The target is the toxin HicA: MSGKLPILSSKEVISILNKLGFEVIRQKGSHLFLRHGDGRCTVVPVHANKDIGRGLLKRILDEISMPRDEFLKLVK

The starting antibody Fv, with heavy (HC) and light (LC) chains each numbered sequentially: VH: QITLKESGPTLVKPTQTLTLTCTVSGFDQTLENVNWIRQPPGKALEWLGVILVGDRKRYNAAFMSRLTITKDNSKNQVVLTMNNMDPVDTATYYCARPVIINGHLLYTYWGQGTLVTVSS VL: DIQMTQSPSSLSASVGDRVTITCKASQDVFFFLAWYQQKPGKAPKLLIYDASNRKTGVPDRFSGSGYGTDFTFTISSLQPEDIATYFCQQLRKFPYTFGQGTKLEIK

Co-folded model of the target and the binder:
Amino acid sequence: MSGKLPILSSKEVISILNKLGFEVIRQKGSHLFLRHGDGRCTVVPVHANKDIGRGLLKRILDEISMPRDEFLKLVK
Amino acid sequence: QITLKESGPTLVKPTQTLTLTCTVSGFDQTLENVNWIRQPPGKALEWLGVILVGDRKRYNAAFMSRLTITKDNSKNQVVLTMNNMDPVDTATYYCARPVIINGHLLYTYWGQGTLVTVSS
Amino acid sequence: DIQMTQSPSSLSASVGDRVTITCKASQDVFFFLAWYQQKPGKAPKLLIYDASNRKTGVPDRFSGSGYGTDFTFTISSLQPEDIATYFCQQLRKFPYTFGQGTKLEIK
Repeated sequence: MSGKLPILSSKEVISILNKLGFEVIRQKGSHLFLRHGDGRCTVVPVHANKDIGRGLLKRILDEISMPRDEFLKLVK
Repeated sequence: QITLKESGPTLVKPTQTLTLTCTVSGFDQTLENVNWIRQPPGKALEWLGVILVGDRKRYNAAFMSRLTITKDNSKNQVVLTMNNMDPVDTATYYCARPVIINGHLLYTYWGQGTLVTVSS
Repeated sequence: DIQMTQSPSSLSASVGDRVTITCKASQDVFFFLAWYQQKPGKAPKLLIYDASNRKTGVPDRFSGSGYGTDFTFTISSLQPEDIATYFCQQLRKFPYTFGQGTKLEIK
């Protein structure tokens, strides 16, 4: 298994998801819903200046079928 | 207009490997997001798996040890391979592909389905 | 895996009746839920996507509502051609599981 997942801001996570082809399709309250053209989707909580914890990030990566190792290459 | 059609054997013996082909035709022949779904006679639909962008695959854990989904872009085909078939695997097998409209996921396109019977 | 539980498993109603079918998800699926109609020997036909949006060409007597874990599908005035099995599917996370279906019959 690779190294630990980073702690990222919601803006950083959304930026990476956009680069991966996910687009925001809806916002409901503090949640942004993103979907890729291939049908994968995920939800990112958006609270001003609040970081996304490792547990939630792992869940997001599982939902989008993104391997940890591949994701870590994008964070550099 | 997109058309999906399943093809392959209709009768398989226990322990044999099933190979089914989904041929995608029409003006949008994208092979990513083709799902395989089956329905045992008189029972609920079971989602089997999907092939995604970059040749990524997701399989239902219940079938994952026996299931492989691949694609052949030159023939516009997505191929389901399921090892070690058993009579309980008797079902109508469908392929299905969504349309994405403004981020909404619509499973509009389904093949007609093919009944696969597993018996001695 | 997210389990989808439909209620009722079968239903008998008269033409003109209001029919209501529910799906309950074992985990939050937000609005990522579809409803299908399936007639014997046919592939499923999409009626409702993202919980509440009617697909183009679907009669307006069909509707859906809900968010999170509890979803409702309604036929406002049952017609003879609506005899079928109806089921939901969650589309939040793999595997994209289906409800067991509700068989609808006319009295």

All structures and outcomes here are computed predictions rather than measurements, and real binding may differ.

## Trial 1: HC I100Q

The HC I100Q variant shows essentially unchanged predicted binding. In CDR-H3, I100 rests against target G37. Glutamine keeps that contact and adds a hydrogen bond to the G37 backbone, while HC V53 loses its contact with target D38. The new bond may only repay that loss and the cost of desolvating an amide. The parent sequence, meaning the best design so far, keeps isoleucine.

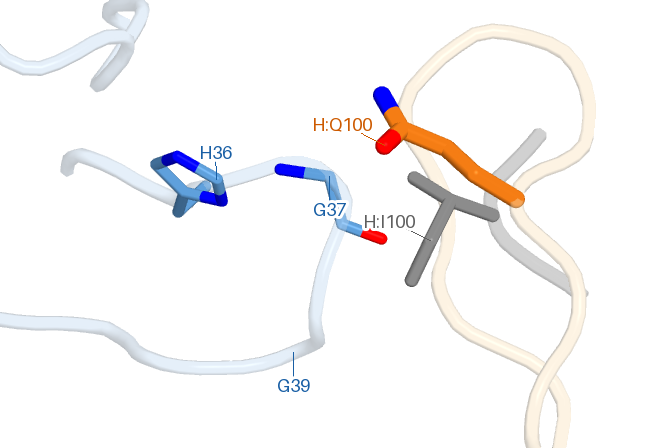
HC I100Q, with the old side chain in gray, the new one in orange, and target H36, G37 and G39 in blue. Only one of the repeated predictions is pictured each time, with dashes for its possible hydrogen bonds; the text goes by what most predictions agree on, which may be fewer bonds.

## Trial 2: LC Y96P

For binding to the target, LC Y96P is predicted to be neutral. This CDR-L3 tyrosine only grazes target G39 and R40, and proline makes no consistent contact. Elsewhere, HC L52 reaches target D38 and LC D50 gains a salt bridge to target R35, with no net benefit. The tyrosine probably contributes little, but it stays.

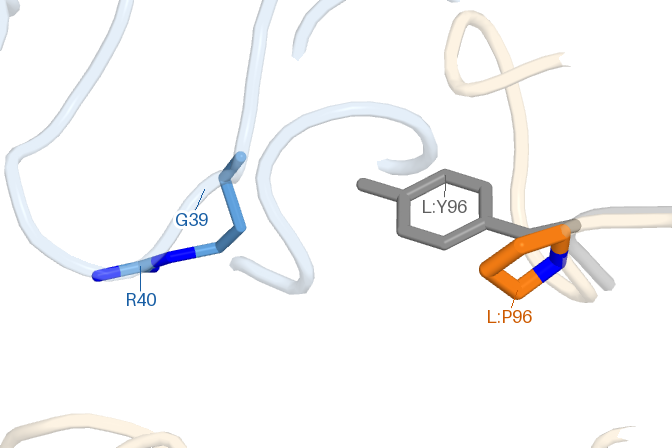
LC Y96P beside target G39 and R40.

## Trial 3: HC L52H

The HC L52H variant is modelled as about as good a binder as the parent sequence. Leucine in this CDR-H2 position lies against target R40, whereas histidine lies against target D38. HC V53 loses its own D38 contact, and HC R58 loses a hydrogen bond to the backbone of target D62. The new ring contact may offset these losses, and the substitution is not kept.

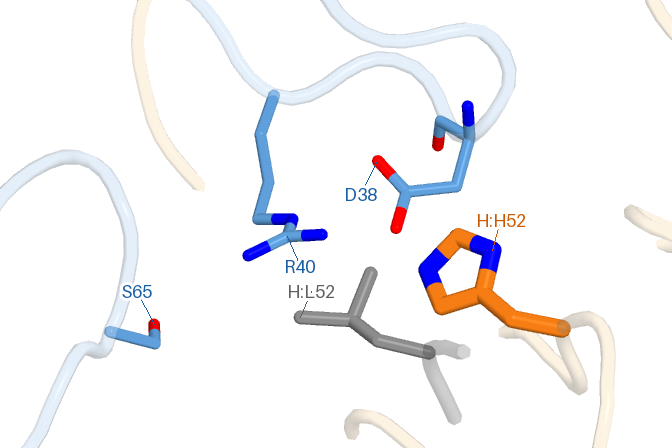
HC L52H with target D38, R40 and S65.

## Trial 4: LC F30R

Carrying LC F30R, the binder is expected to interact far more weakly than the parent sequence does. F30 in CDR-L1 covers a hydrophobic patch formed by target F33 and V43. With arginine, the complex cannot be placed reliably, so there are no new contacts to interpret. A flexible, charged side chain is plausibly a poor replacement for a ring on this patch, and F30 stays.

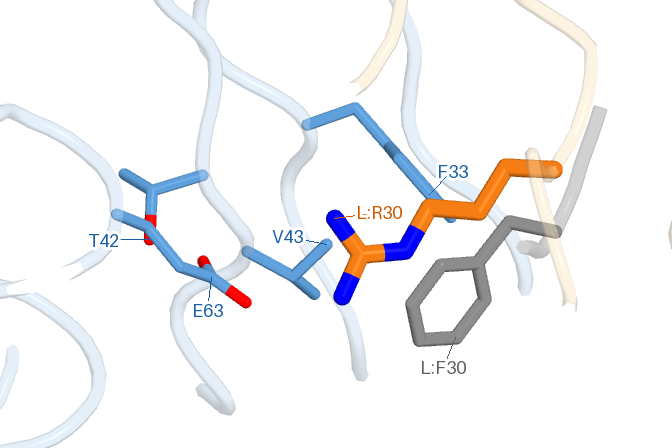
LC F30R with target F33, T42, V43 and E63.

## Trial 5: HC N33K

The HC N33K variant shows much better predicted binding. Asparagine in this CDR-H1 position touches target D38 and hydrogen bonds to its backbone. Lysine gives up the bond but keeps the contact, and CDR-H2 engages more fully: HC L52 meets target D38, the HC V53 backbone hydrogen bonds to it, and HC R58 forms a salt bridge with target D62.

A positive charge near the acidic D38 may help, although the lysine has no modelled salt bridge of its own. Better seating of the neighbouring loop could matter as much. N33K enters the parent sequence.

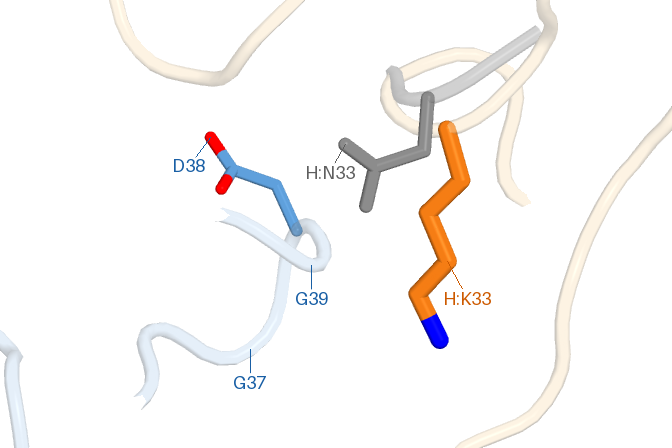
HC N33K beside target G37, D38 and G39.

## Trial 6: HC V53G/LC F30S

For predicted binding, HC V53G/LC F30S is detrimental. HC V53 in CDR-H2 contacts target H36 and D38 and makes a backbone hydrogen bond to D38, while glycine merely brushes D38. Serine at LC 30 still meets target F33 but no longer reaches V43.

New contacts from HC R56 to target S65 and from LC R92 to target V43 do not rescue the variant, and LC K93 loses touch with target E63. Both substitutions remove nonpolar surface, so either could be responsible. Neither is kept.

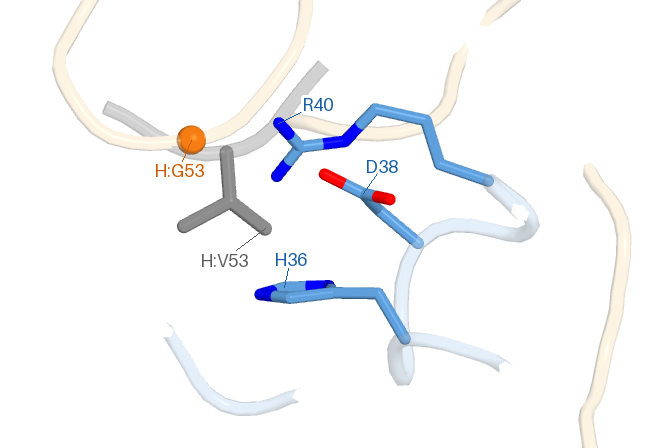
HC V53G with target H36, D38 and R40.

## Trial 7: HC G103P/LC Y96W

The HC G103P/LC Y96W variant is predicted to be a better binder than the parent sequence. Tryptophan at LC 96 settles against target G39, which tyrosine hardly reaches. Glycine leaves its backbone exposed, so a broad ring can approach closely.

In CDR-H3, proline at HC 103 loses the glycine's backbone hydrogen bond to target R35 and has no stable contact here, though it may stiffen the loop. The contact between LC K93 and target E63 also goes. This trial cannot divide the credit, and both substitutions are carried forward.

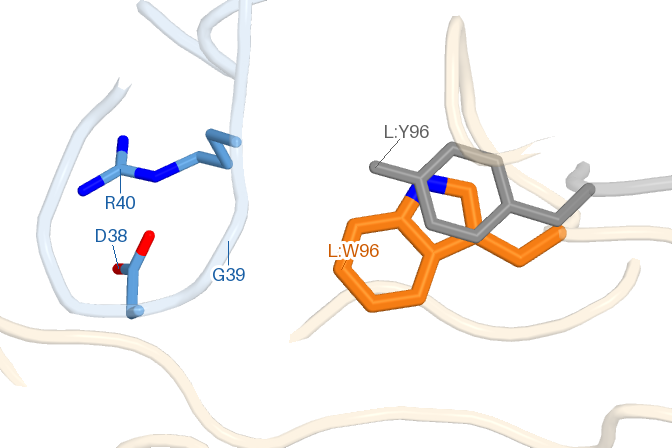
LC Y96W beside target D38, G39 and R40.

## Trial 8: LC F31Y

With LC F31Y, the computed interaction is weaker than that of the parent sequence. F31 in CDR-L1 spans target I25, R26 and F33. Tyrosine keeps R26 and F33 but loses I25, while HC L105 gains a contact with target R35. The added hydroxyl may shift the ring away from the nonpolar isoleucine. Phenylalanine stays.

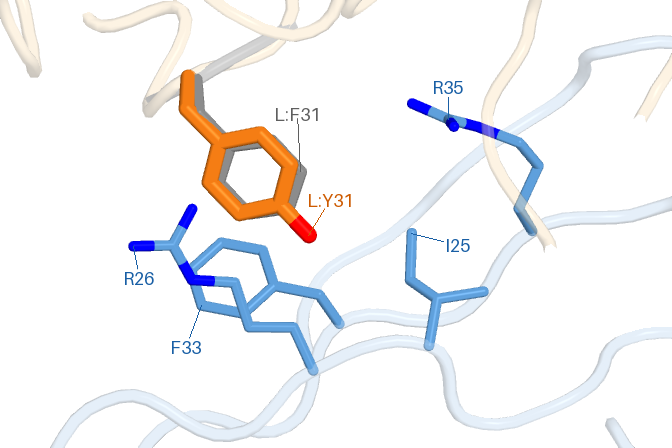
LC F31Y with target I25, R26, F33 and R35.

## Trial 9: LC D50E/R92G

The LC D50E/R92G variant shows much poorer predicted binding. Glutamate at position 50 in CDR-L2 preserves the salt bridge to target R35. Glycine at position 92 in CDR-L3 removes the salt bridge to target E63, along with a close approach to the like-charged target R59. The lost bridge is the likelier cause, perhaps together with a looser loop, but neither substitution is tested alone. Both are dropped.

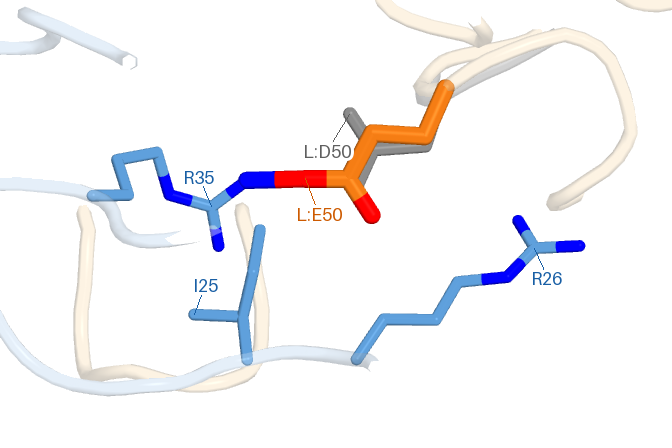
LC D50E with target I25, R26 and R35.

## Trial 10: HC V53Y

For binding to the target, HC V53Y is computed to be neutral. In the current parent sequence, valine contacts only target H36. Tyrosine keeps that and adds a contact and a backbone hydrogen bond to target D38. Valine makes these same interactions in an earlier background, so the larger ring may offer little that is new. V53 remains.

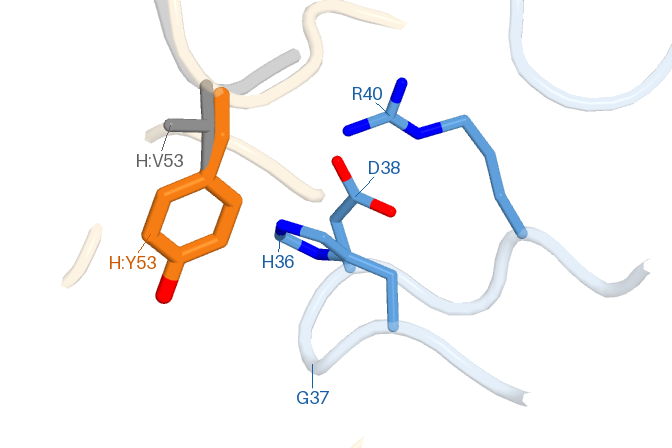
HC V53Y with target H36, G37, D38 and R40.

## Trial 11: LC W96Q

The LC W96Q variant is expected to be a worse binder than the parent sequence. Tryptophan lies against target G39, and glutamine finds no lasting contact. This single substitution supports a contribution from the large ring, though it does not tell us whether HC P103 also helps. It also fits the tie between tyrosine and proline, neither of which engages G39 well. W96 stays.

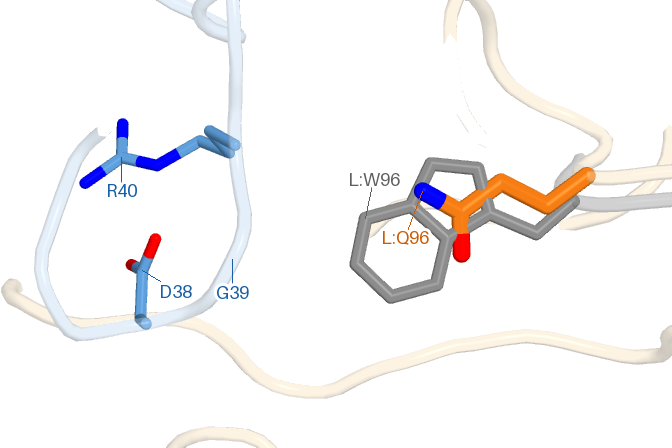
LC W96Q beside target D38, G39 and R40.

## Trial 12: LC F30I

Carrying LC F30I, the binder forms a far weaker predicted interaction than the parent sequence. Isoleucine touches target F33 and V43 just as phenylalanine does, so the contacts do not explain the drop. A branched aliphatic group may fit against target F33 less well than a flat aromatic ring, which would agree with the arginine and serine variants. F30 is retained.

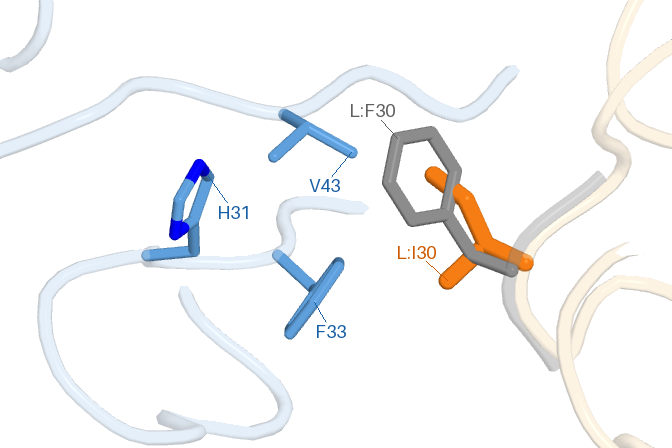
LC F30I with target H31, F33 and V43.

## Trial 13: HC K33N/LC F32Y

The HC K33N/LC F32Y variant shows poorer modelled binding. Returning to asparagine at HC 33 keeps the contact with target D38 but loses the one lysine now makes with G37. Tyrosine at LC 32, in CDR-L1, keeps target F33 and C41, adds V43, and hydrogen bonds to the backbone of target L34 and T42.

Given trial 5, losing the lysine is the likely cost. The tyrosine's own effect is unresolved despite its extra contacts, and the parent sequence is unchanged.

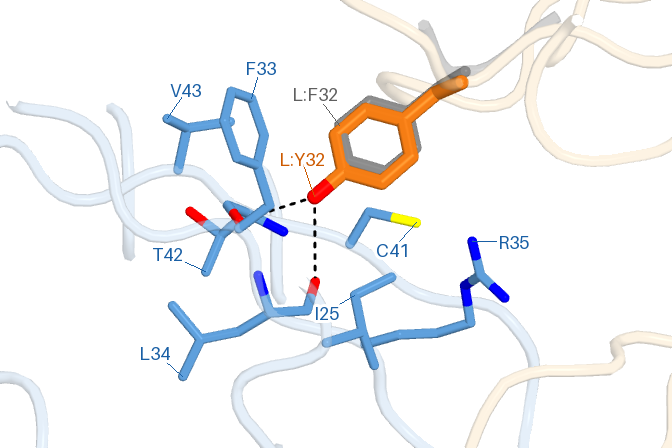
LC F32Y with target F33, L34, C41, T42 and V43 among the surrounding residues.

## Trial 14: HC L52Q

For predicted binding, HC L52Q is strongly detrimental. Leucine now sits against both target D38 and R40. Glutamine keeps only R40, and a new contact between HC L106 and target G39 does not compensate. Histidine, tolerated in the starting background, does reach D38, so polarity alone is probably not the problem. Covering D38 may be what matters in the present background. L52 stays.

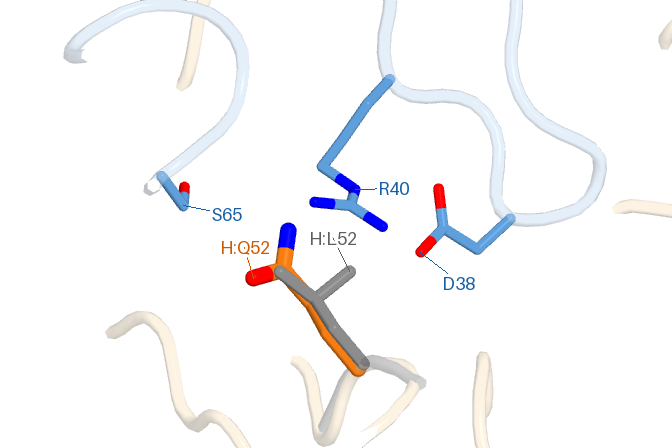
HC L52Q with target D38, R40 and S65.

## Trial 15: HC P98I

The HC P98I variant is predicted to bind better than the parent sequence. Proline at the base of CDR-H3 contacts target D38, while isoleucine only skims target G37, so direct contact does not account for the gain. However, HC I100 gains a backbone-to-backbone hydrogen bond with target G37, and LC F32 reaches target I25. Removing proline's backbone constraint may let the loop settle more favorably. P98I is kept.

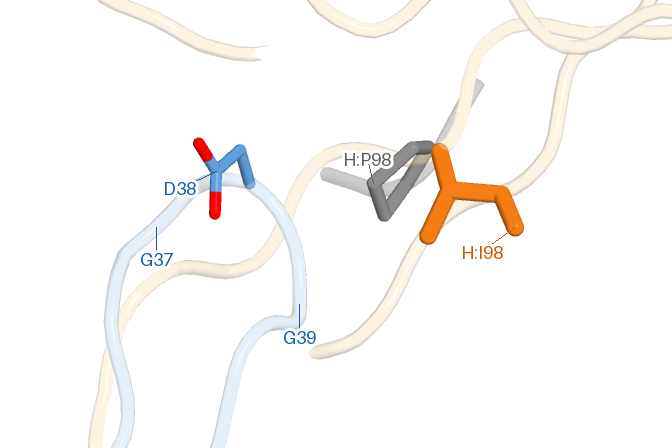
HC P98I beside target G37, D38 and G39.

## The resulting design and what the target favors

The best design overall carries HC N33K/P98I/G103P and LC Y96W, and its predicted binding is far better than that of the starting Fv.

Its sequence is: VH: QITLKESGPTLVKPTQTLTLTCTVSGFDQTLEKVNWIRQPPGKALEWLGVILVGDRKRYNAAFMSRLTITKDNSKNQVVLTMNNMDPVDTATYYCARIVIINPHLLYTYWGQGTLVTVSS VL: DIQMTQSPSSLSASVGDRVTITCKASQDVFFFLAWYQQKPGKAPKLLIYDASNRKTGVPDRFSGSGYGTDFTFTISSLQPEDIATYFCQQLRKFPWTFGQGTKLEIK

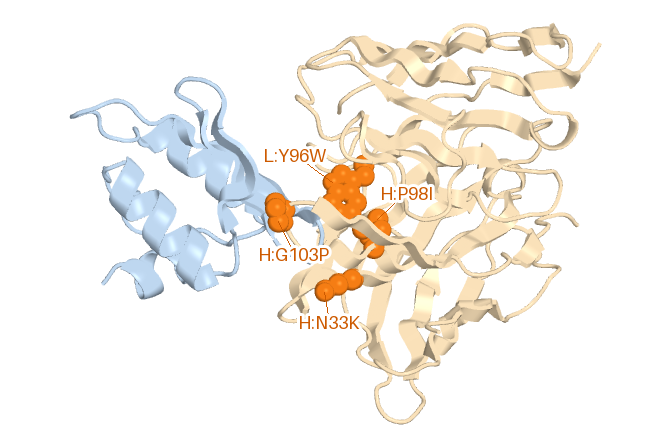
The whole final complex, with the target in pale blue, the binder in pale orange, and side chains that differ from the start as orange spheres.

The predictions favor phenylalanines at LC 30 and 31, which join LC F32 over the hydrophobic surface of target I25, F33, C41 and V43. Shape seems to matter here, since even isoleucine at LC 30 or tyrosine at LC 31 lowers predicted binding.

Around the target loop from G37 to R40, they favor lysine at HC 33, leucine at HC 52 and tryptophan at LC 96. Isoleucine is preferred to proline at HC 98, apparently for its effect on CDR-H3. HC 53 and HC 100 are more forgiving, accepting tyrosine and glutamine respectively.

Complementary charges complete the modelled interface: LC D50 pairs with target R35, and LC R92, HC R58 and HC R56 pair with target E63, D62 and E70, although those HC arginines are never varied. The predictions argue against putting glutamine at HC 52 or LC 96 and, less directly, against cutting LC R92 back to glycine. Avoid choosing a substitution just because it adds a hydrogen bond, since several variants here gain one with no improvement in predicted binding.